# Side-chain requirements of a minibinder for a bacterial oxidoreductase domain

The target was a bacterial protein containing an oxidoreductase molybdopterin-binding domain. Its binding site comprised several loops, neighbouring strands and short helical stretches, offering both hydrophobic side chains and backbone groups available for hydrogen bonding.

Target sequence: MSKRRFLKISMKFITGIGLLVSPMFSWIRLVRAKVQKIILPKNFPRKDLVDKNPADLDTYHLDITPLKDFETMGITDQETDLDNWRLKVEGLVERPFRLTYSQILTLPTIERNVLLICPGFFANHGRWKGFSMTTLLETAKIKDGATLVTFRGPEGNYEKTERFYLKDVLSNKVFLAYEVNGKPLPKKHGFPLRVVAEGHYGFNWVKYVHKVSCD

Starting binder, 72 residues: MLEDLSSLSKKKLVKKYKKLQVKYLKEIMKNQPYSKSYNSKHFFDYILNMPDEEFLKKFKNFRKFFKKEEKK

Modelled complex:
Amino acid sequence: MSKRRFLKISMKFITGIGLLVSPMFSWIRLVRAKVQKIILPKNFPRKDLVDKNPADLDTYHLDITPLKDFETMGITDQETDLDNWRLKVEGLVERPFRLTYSQILTLPTIERNVLLICPGFFANHGRWKGFSMTTLLETAKIKDGATLVTFRGPEGNYEKTERFYLKDVLSNKVFLAYEVNGKPLPKKHGFPLRVVAEGHYGFNWVKYVHKVSCD
Amino acid sequence: MLEDLSSLSKKKLVKKYKKLQVKYLKEIMKNQPYSKSYNSKHFFDYILNMPDEEFLKKFKNFRKFFKKEEKK
């Protein structure tokens, strides 16, 4: 009995000390390294951003890209009939609804500097203005079991659908913008509405969004 | 460097870089759960079929793939 109890106590001490000394130090360093981002200077060249993971970057000091210097790829010429255009909110929600463009402009606003990286091709650091996704989705009354939000671009040859964690959309880490650099989105950049997804590559930033679905 | 090659050699090199870029994009898209491009094939075809002069103007990752190619 005493030898077995002693071995159990010694095992607890050795395990506890080992955890405190070795794995705790490793865990603290791993956590710090994982959340530590590369701080970009004000004038960091955009051409040198094209091979960076946007999730690893702190862009607080980085200059805003002049709108004339914005680049894009993919669909650029989607026409939008604003009189008939609606943003549809659907999926695992109690109260699905549709909003006109004018109604969207009345929602509480979000404005944030976010870097878009299209891997290998370009980077745009824009000041994006949109509306509170928190307000939008709370108005729809999200059902239990929803974990994702799906954004859908126009149907057709270049149909685009991207999904994000519900928690990231509800917190406005991922949101919908209708302005960039103080102006309505240019047509080639997704007028009237596009995804802005901090820490995600540009191919996830759906242009011409017309549907939001909780899944 | 592409300027120092014949137009035929330049065309072959651009084709190689288009393929390497598509391979790279497939790799990084595969590692992004819950962010899935619905039309990835169309985007890859868009890159592969891009006019060479447009690709050369837009593409900025030459050094990354040039070093990988040398190791092979």

All structures and binding outcomes described here came from computation rather than experiment. Each variant was compared with the parent sequence, the best design up to that point, and all substitutions were in the binder.

## 1. Q21M + M29A + K58Y + N61S

In the binder's first helix, Gln21 hydrogen-bonded to the backbone of target Pro119 and lay against Phe121, while Met29 touched target Phe203. Third-helix Lys58 and loop residue Asn61 met target Phe121 and Gly120, respectively. The variant looked like a far worse binder in the prediction and was discarded. The pose shifted, Ser61 only grazed the target, and Met21 kept nonpolar contacts but lost the hydrogen bond, one plausible cost among several.

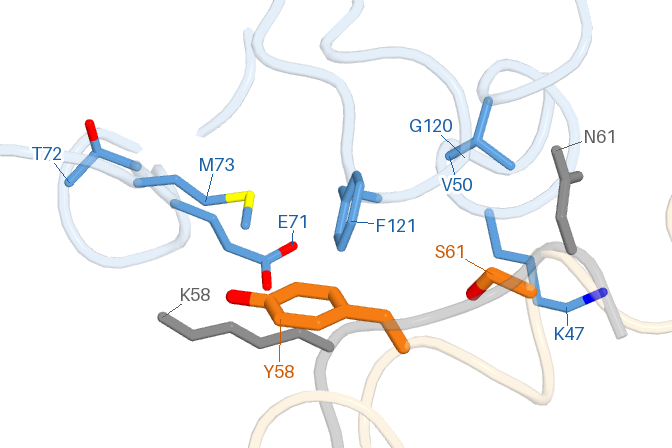
K58Y and N61S near target Lys47, Val50, Gly120 and Phe121, with old side chains gray, new ones orange and target residues blue. Only one of the repeated predictions is pictured each time, with dashes for its possible hydrogen bonds; the description keeps to bonds found in a majority of the models.

## 2. Y34L + K36N

In the loop after the binder's first helix, Tyr34 rested on target Leu148 and Tyr165, while Lys36 only brushed Thr161 and Glu162. With both substitutions introduced, predicted affinity rose, and the variant became the parent sequence. Leu34 added contacts with target Arg163 and Phe164, including a backbone hydrogen bond to Arg163. Asn36 hydrogen-bonded to both the side chain and backbone of target Thr161. The smaller residues probably let the loop settle against this strand, although their contributions could not be separated.

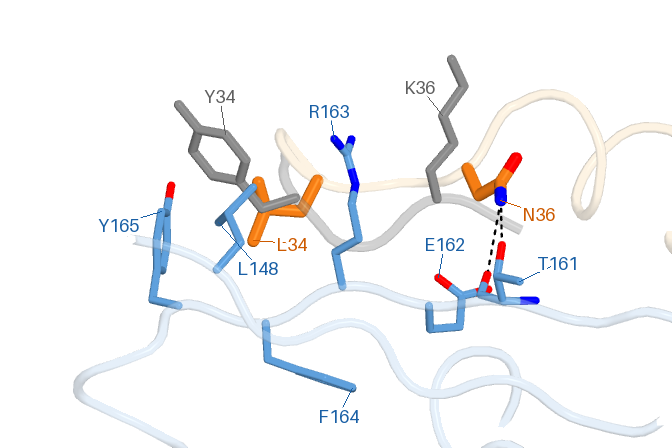
Y34L and K36N beside target Leu148 and the strand from Thr161 to Tyr165.

## 3. Q21L + L34Y

Binder Gln21 bonded to the target's Pro119 backbone, and Leu34 lay across Leu148 and Arg163 to Tyr165. For modelled binding, the pair was strongly detrimental and was not retained. Leu21 still touched target Phe121 but could not donate a side-chain hydrogen bond. The restored Tyr34 lost target Phe164 and the backbone bond to Arg163, suggesting that its ring held the loop away from the strand.

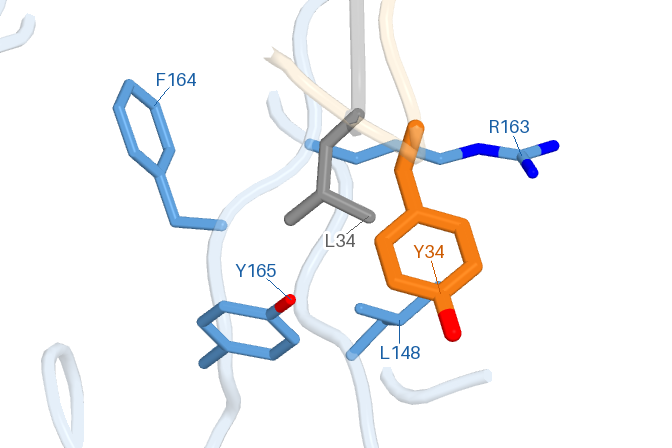
L34Y with target Leu148, Arg163, Phe164 and Tyr165.

## 4. I28L + N31K + K58R + F59T

In the binder's first helix, Ile28 contacted target Pro119, Tyr201 and Phe203, whereas Asn31 had no stable partner. In the third, Lys58 skimmed the surface around target Thr72 and Phe121, and Phe59 covered Gly120 and Phe121. Computed affinity rose, and all four substitutions entered the parent sequence.

Leu28 preserved the hydrophobic contacts, Lys31 remained unengaged, and Thr59 still reached target Phe121. Arg58 lay against that ring and hydrogen-bonded to the target's Thr72 backbone, while binder Phe62 gained contacts with target Asp51 and Gly120. Arginine's reach and multiple donors offered an explanation, but no substitution was isolated.

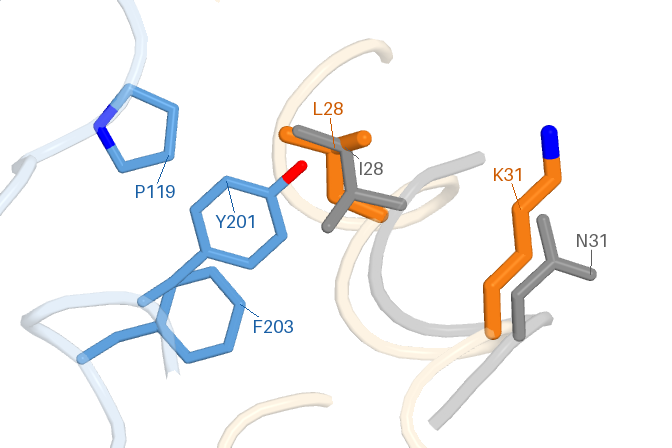
I28L and N31K near target Pro119, Tyr201 and Phe203.

## 5. L25V + M29Q + S37K + F62L

Binder Leu25, Met29 and Phe62 touched target Pro119, Phe203 and the Asp51/Gly120 pair, respectively. Loop residue Ser37 hydrogen-bonded to target Lys160, Glu162 and the Phe203 backbone. The substitutions appeared to impair modelled binding severely and were dropped. In a shifted pose, Val25 and Gln29 met target Phe203, Leu62 kept only Gly120, and Lys37 had no lasting contact. Lysine was probably too long to replace a small hydroxyl in this close network.

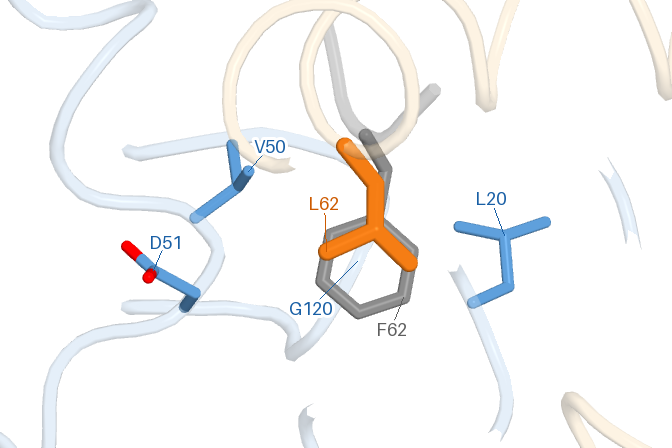
F62L with target Val50, Asp51 and Gly120, the old binder superimposed on the new pose.

## 6. Q32H + H42Y

Binder loop residue Gln32 lay against target Tyr201 and Phe203, and second-helix His42 against Tyr158. The variant was predicted to show parity in affinity with the parent sequence, which was kept. His32 retained only target Tyr201, while Tyr42 preserved the Tyr158 contact. Binder Tyr46 gained a hydrogen bond to the target's Gly74 backbone, but Phe43 left Met73, so small gains and losses may have cancelled.

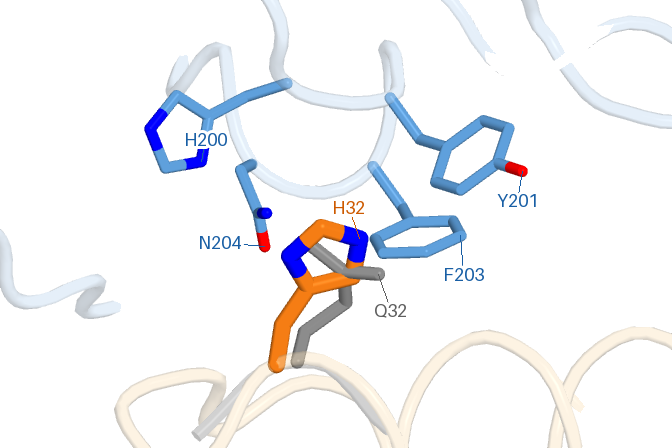
Q32H beside target His200, Tyr201, Phe203 and Asn204.

## 7. Q21N + P33L

Binder Gln21 engaged target Pro119 and Phe121, while loop residue Pro33 scarcely reached Tyr165. The variant looked like a much poorer binder in the model and was set aside. No reliable pose emerged, so contacts could not explain the result. The shorter asparagine might have fallen short of the target backbone, or removing proline might have loosened the loop.

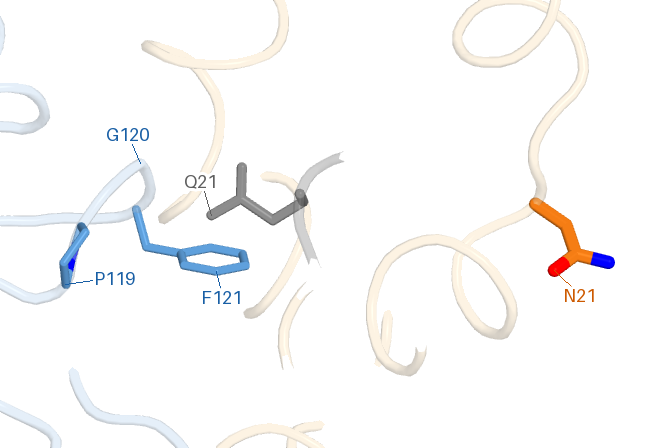
Q21N near target Pro119, Gly120 and Phe121, the variant superimposed on the earlier design's pose.

## 8. M29S + K60E

Binder Met29 rested on target Phe203, and Lys60, just after the third helix, had no persistent contact. With these substitutions, predicted affinity fell, and the parent sequence stood. Ser29 still touched target Phe203, but binder Gln32 left that ring and Tyr24 left target Pro119. Thinner hydrophobic cover may have contributed. Glu60 remained unengaged, so contacts revealed nothing about the charge reversal.

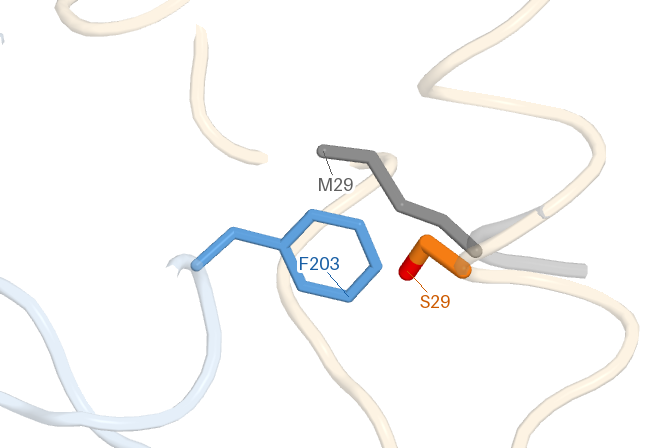
M29S with target Phe203.

## 9. L25R + M50L

Binder Leu25 lay on target Pro119, while loop residue Met50 only grazed Met73. For computed binding, the pair was highly detrimental and was discarded. Neither new side chain held a contact, binder Leu28 lost target Phe203, and Asn36 and Ser37 each lost a hydrogen bond. A long, charged arginine probably suited this nonpolar patch poorly.

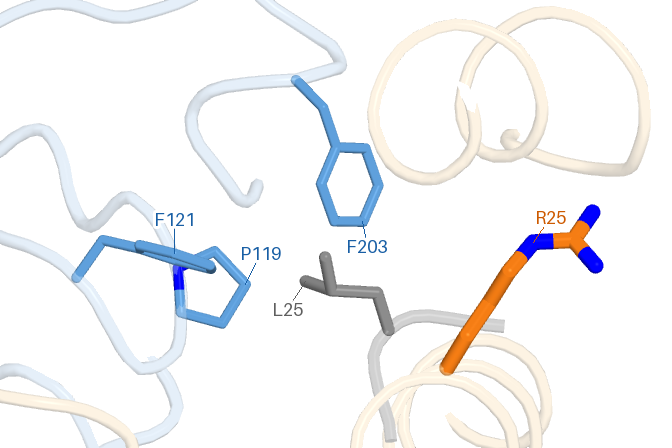
L25R near target Pro119, Phe121 and Phe203.

## 10. Q21L + V22I + S37K + R58K

Binder Gln21, Ser37 and Arg58 hydrogen-bonded to the target's Pro119, Lys160/Glu162 and Thr72 regions, respectively, whereas first-helix Val22 had no steady partner. Predicted affinity fell steeply, and nothing was carried forward. Leu21 and Lys58 kept only their contact with target Phe121, while Ile22 and Lys37 held none. Losing polar anchors in three regions at once was the likely cause.

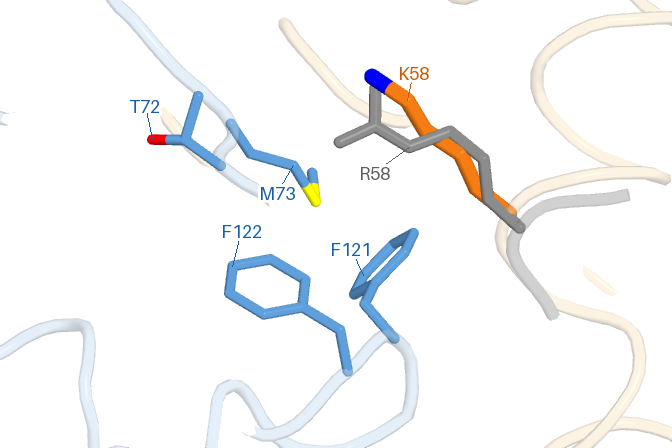
R58K with target Thr72, Met73, Phe121 and Phe122.

## 11. S35D + F43Y + Y46W + T59A

Binder Ser35 hydrogen-bonded to target Asn204, second-helix Phe43 and Tyr46 contacted Met73, and Thr59 touched Phe121. The combination appeared to impair binding in the model and was not adopted. Tyr43, Trp46 and Ala59 kept those partners, but the pose shifted. Asp35 traded the Asn204 bond for a backbone bond to target Arg163, and binder Asn36 and Ser37 lost some of their original bonds. The added charge or the larger rings may have displaced the loop.

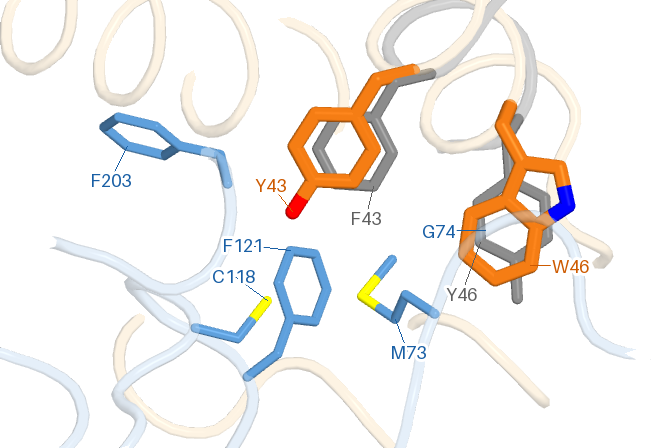
F43Y and Y46W near target Met73, Gly74 and Phe121.

## 12. Q32F + R58T

Binder Gln32 contacted target Tyr201 and Phe203, while Arg58 bridged Thr72 and Phe121. The variant was predicted to show a large loss in affinity and was dropped. Phe32 added target His200, but binder Leu28 lost Phe203, perhaps crowded out by the new ring. Thr58 made only glancing contacts and was presumably too short to reach the target's Thr72 backbone.

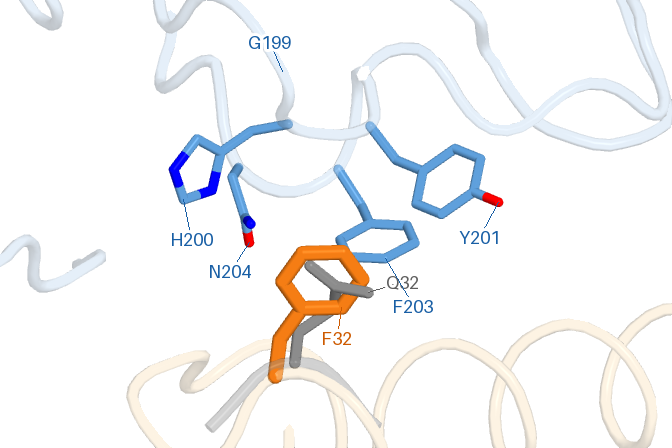
Q32F beside target His200, Tyr201 and Phe203.

## 13. Q21Y + R58K

Binder Gln21 and Arg58 both touched target Phe121 and bonded to the backbones of Pro119 and Thr72, respectively. The variant looked like a worse binder by computation, leaving the parent sequence unchanged. Tyr21 and Lys58 preserved both bonds, yet binder Ser37 lost three of its own, to target Lys160, Glu162 and Phe203. Local contacts did not explain the decline, although different donor geometry might have disturbed the distant loop.

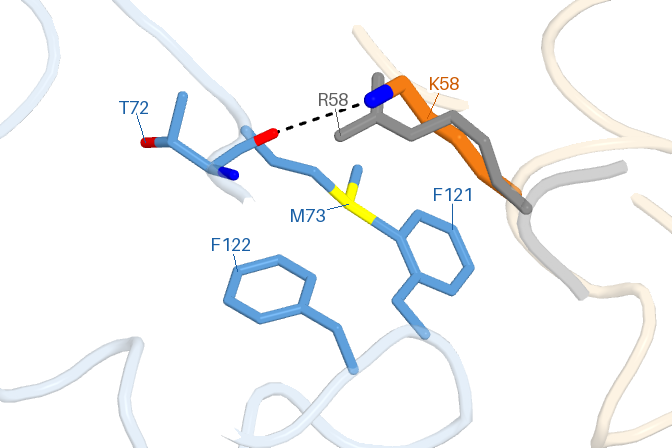
R58K alongside target Thr72, Met73, Phe121 and Phe122.

## 14. F55M + R58Y

In the binder's third helix, Phe55 had no stable contact, while Arg58 engaged target Thr72 and Phe121. With the pair introduced, modelled affinity fell, and neither substitution was kept. Both new residues reached target Phe121, but the Thr72 bond disappeared, as did several bonds from binder Asn36 and Ser37. Additional nonpolar contact apparently could not offset these losses.

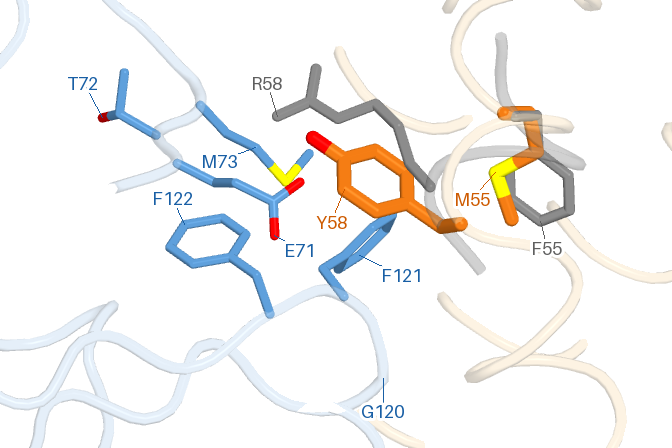
R58Y and F55M near target Thr72, Met73, Gly120 and Phe121.

## 15. L34I + F62W

Binder Leu34 spanned target Leu148 and Arg163 to Tyr165, and loop residue Phe62 lay on Asp51 and Gly120. For predicted binding, the pair was markedly detrimental and was discarded. Trp62 added target Val50, but Ile34 retained only Tyr165, and binder Ser35 and Asn36 lost hydrogen bonds. Branching next to the backbone may have kept isoleucine from seating the loop as leucine did.

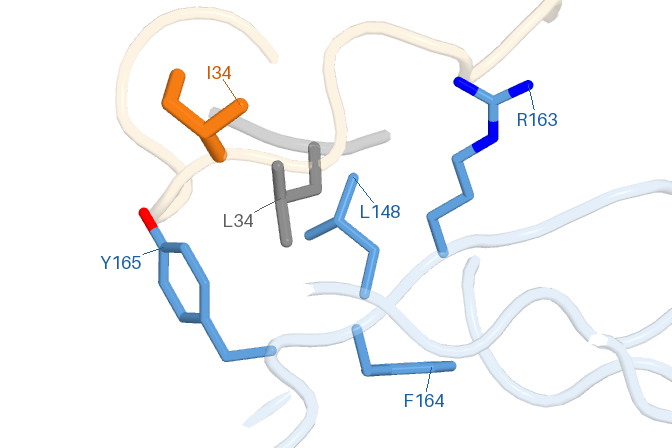
L34I with target Leu148, Arg163, Phe164 and Tyr165.

## What the predictions favored

The best design was variant 4, which carried I28L + N31K + Y34L + K36N + K58R + F59T. It had a confidently modelled interface and was predicted to bind far better than the starting design.

Final sequence: MLEDLSSLSKKKLVKKYKKLQVKYLKELMKKQPLSNSYNSKHFFDYILNMPDEEFLKRTKNFRKFFKKEEKK

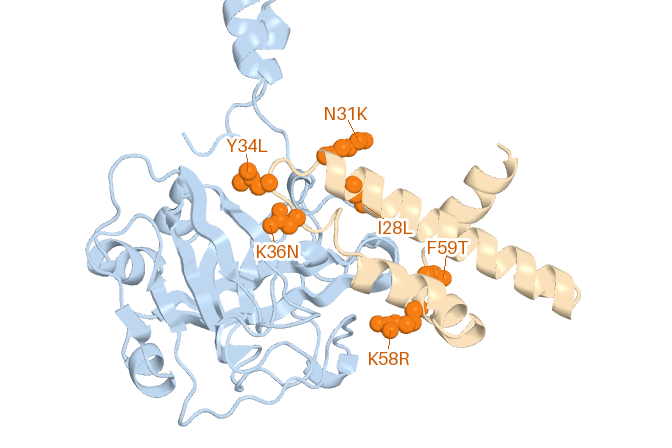
The final complex, with the target pale blue, the binder pale orange and side chains differing from the start shown as orange spheres.

Because substitutions always came in groups, preferences at individual positions remained inferences. The predictions favored a closely seated binder loop, with Leu34 against target Leu148 and Arg163 to Tyr165, and small polar residues (Ser35, Asn36 and Ser37) bonding to target Asn204 and Lys160 to Glu162. Variants with tyrosine or isoleucine at 34, aspartate at 35 or lysine at 37 all fared worse.

The predictions also favored two flexible donors that lay against target Phe121 while reaching backbone carbonyls: binder Gln21 for Pro119 and Arg58 for Thr72. Every variant replacing either lost predicted affinity, even when the bond survived. Nonpolar binder residues Leu25, Leu28 and Met29 covered target Pro119, Tyr201 and Phe203, while aromatic Phe43 and Tyr46 met Met73, and Phe62 met Asp51 and Gly120. Overall, the models argued against placing charge at binder position 25, shrinking Met29, or adding bulk at the expense of the hydrogen-bonded loop.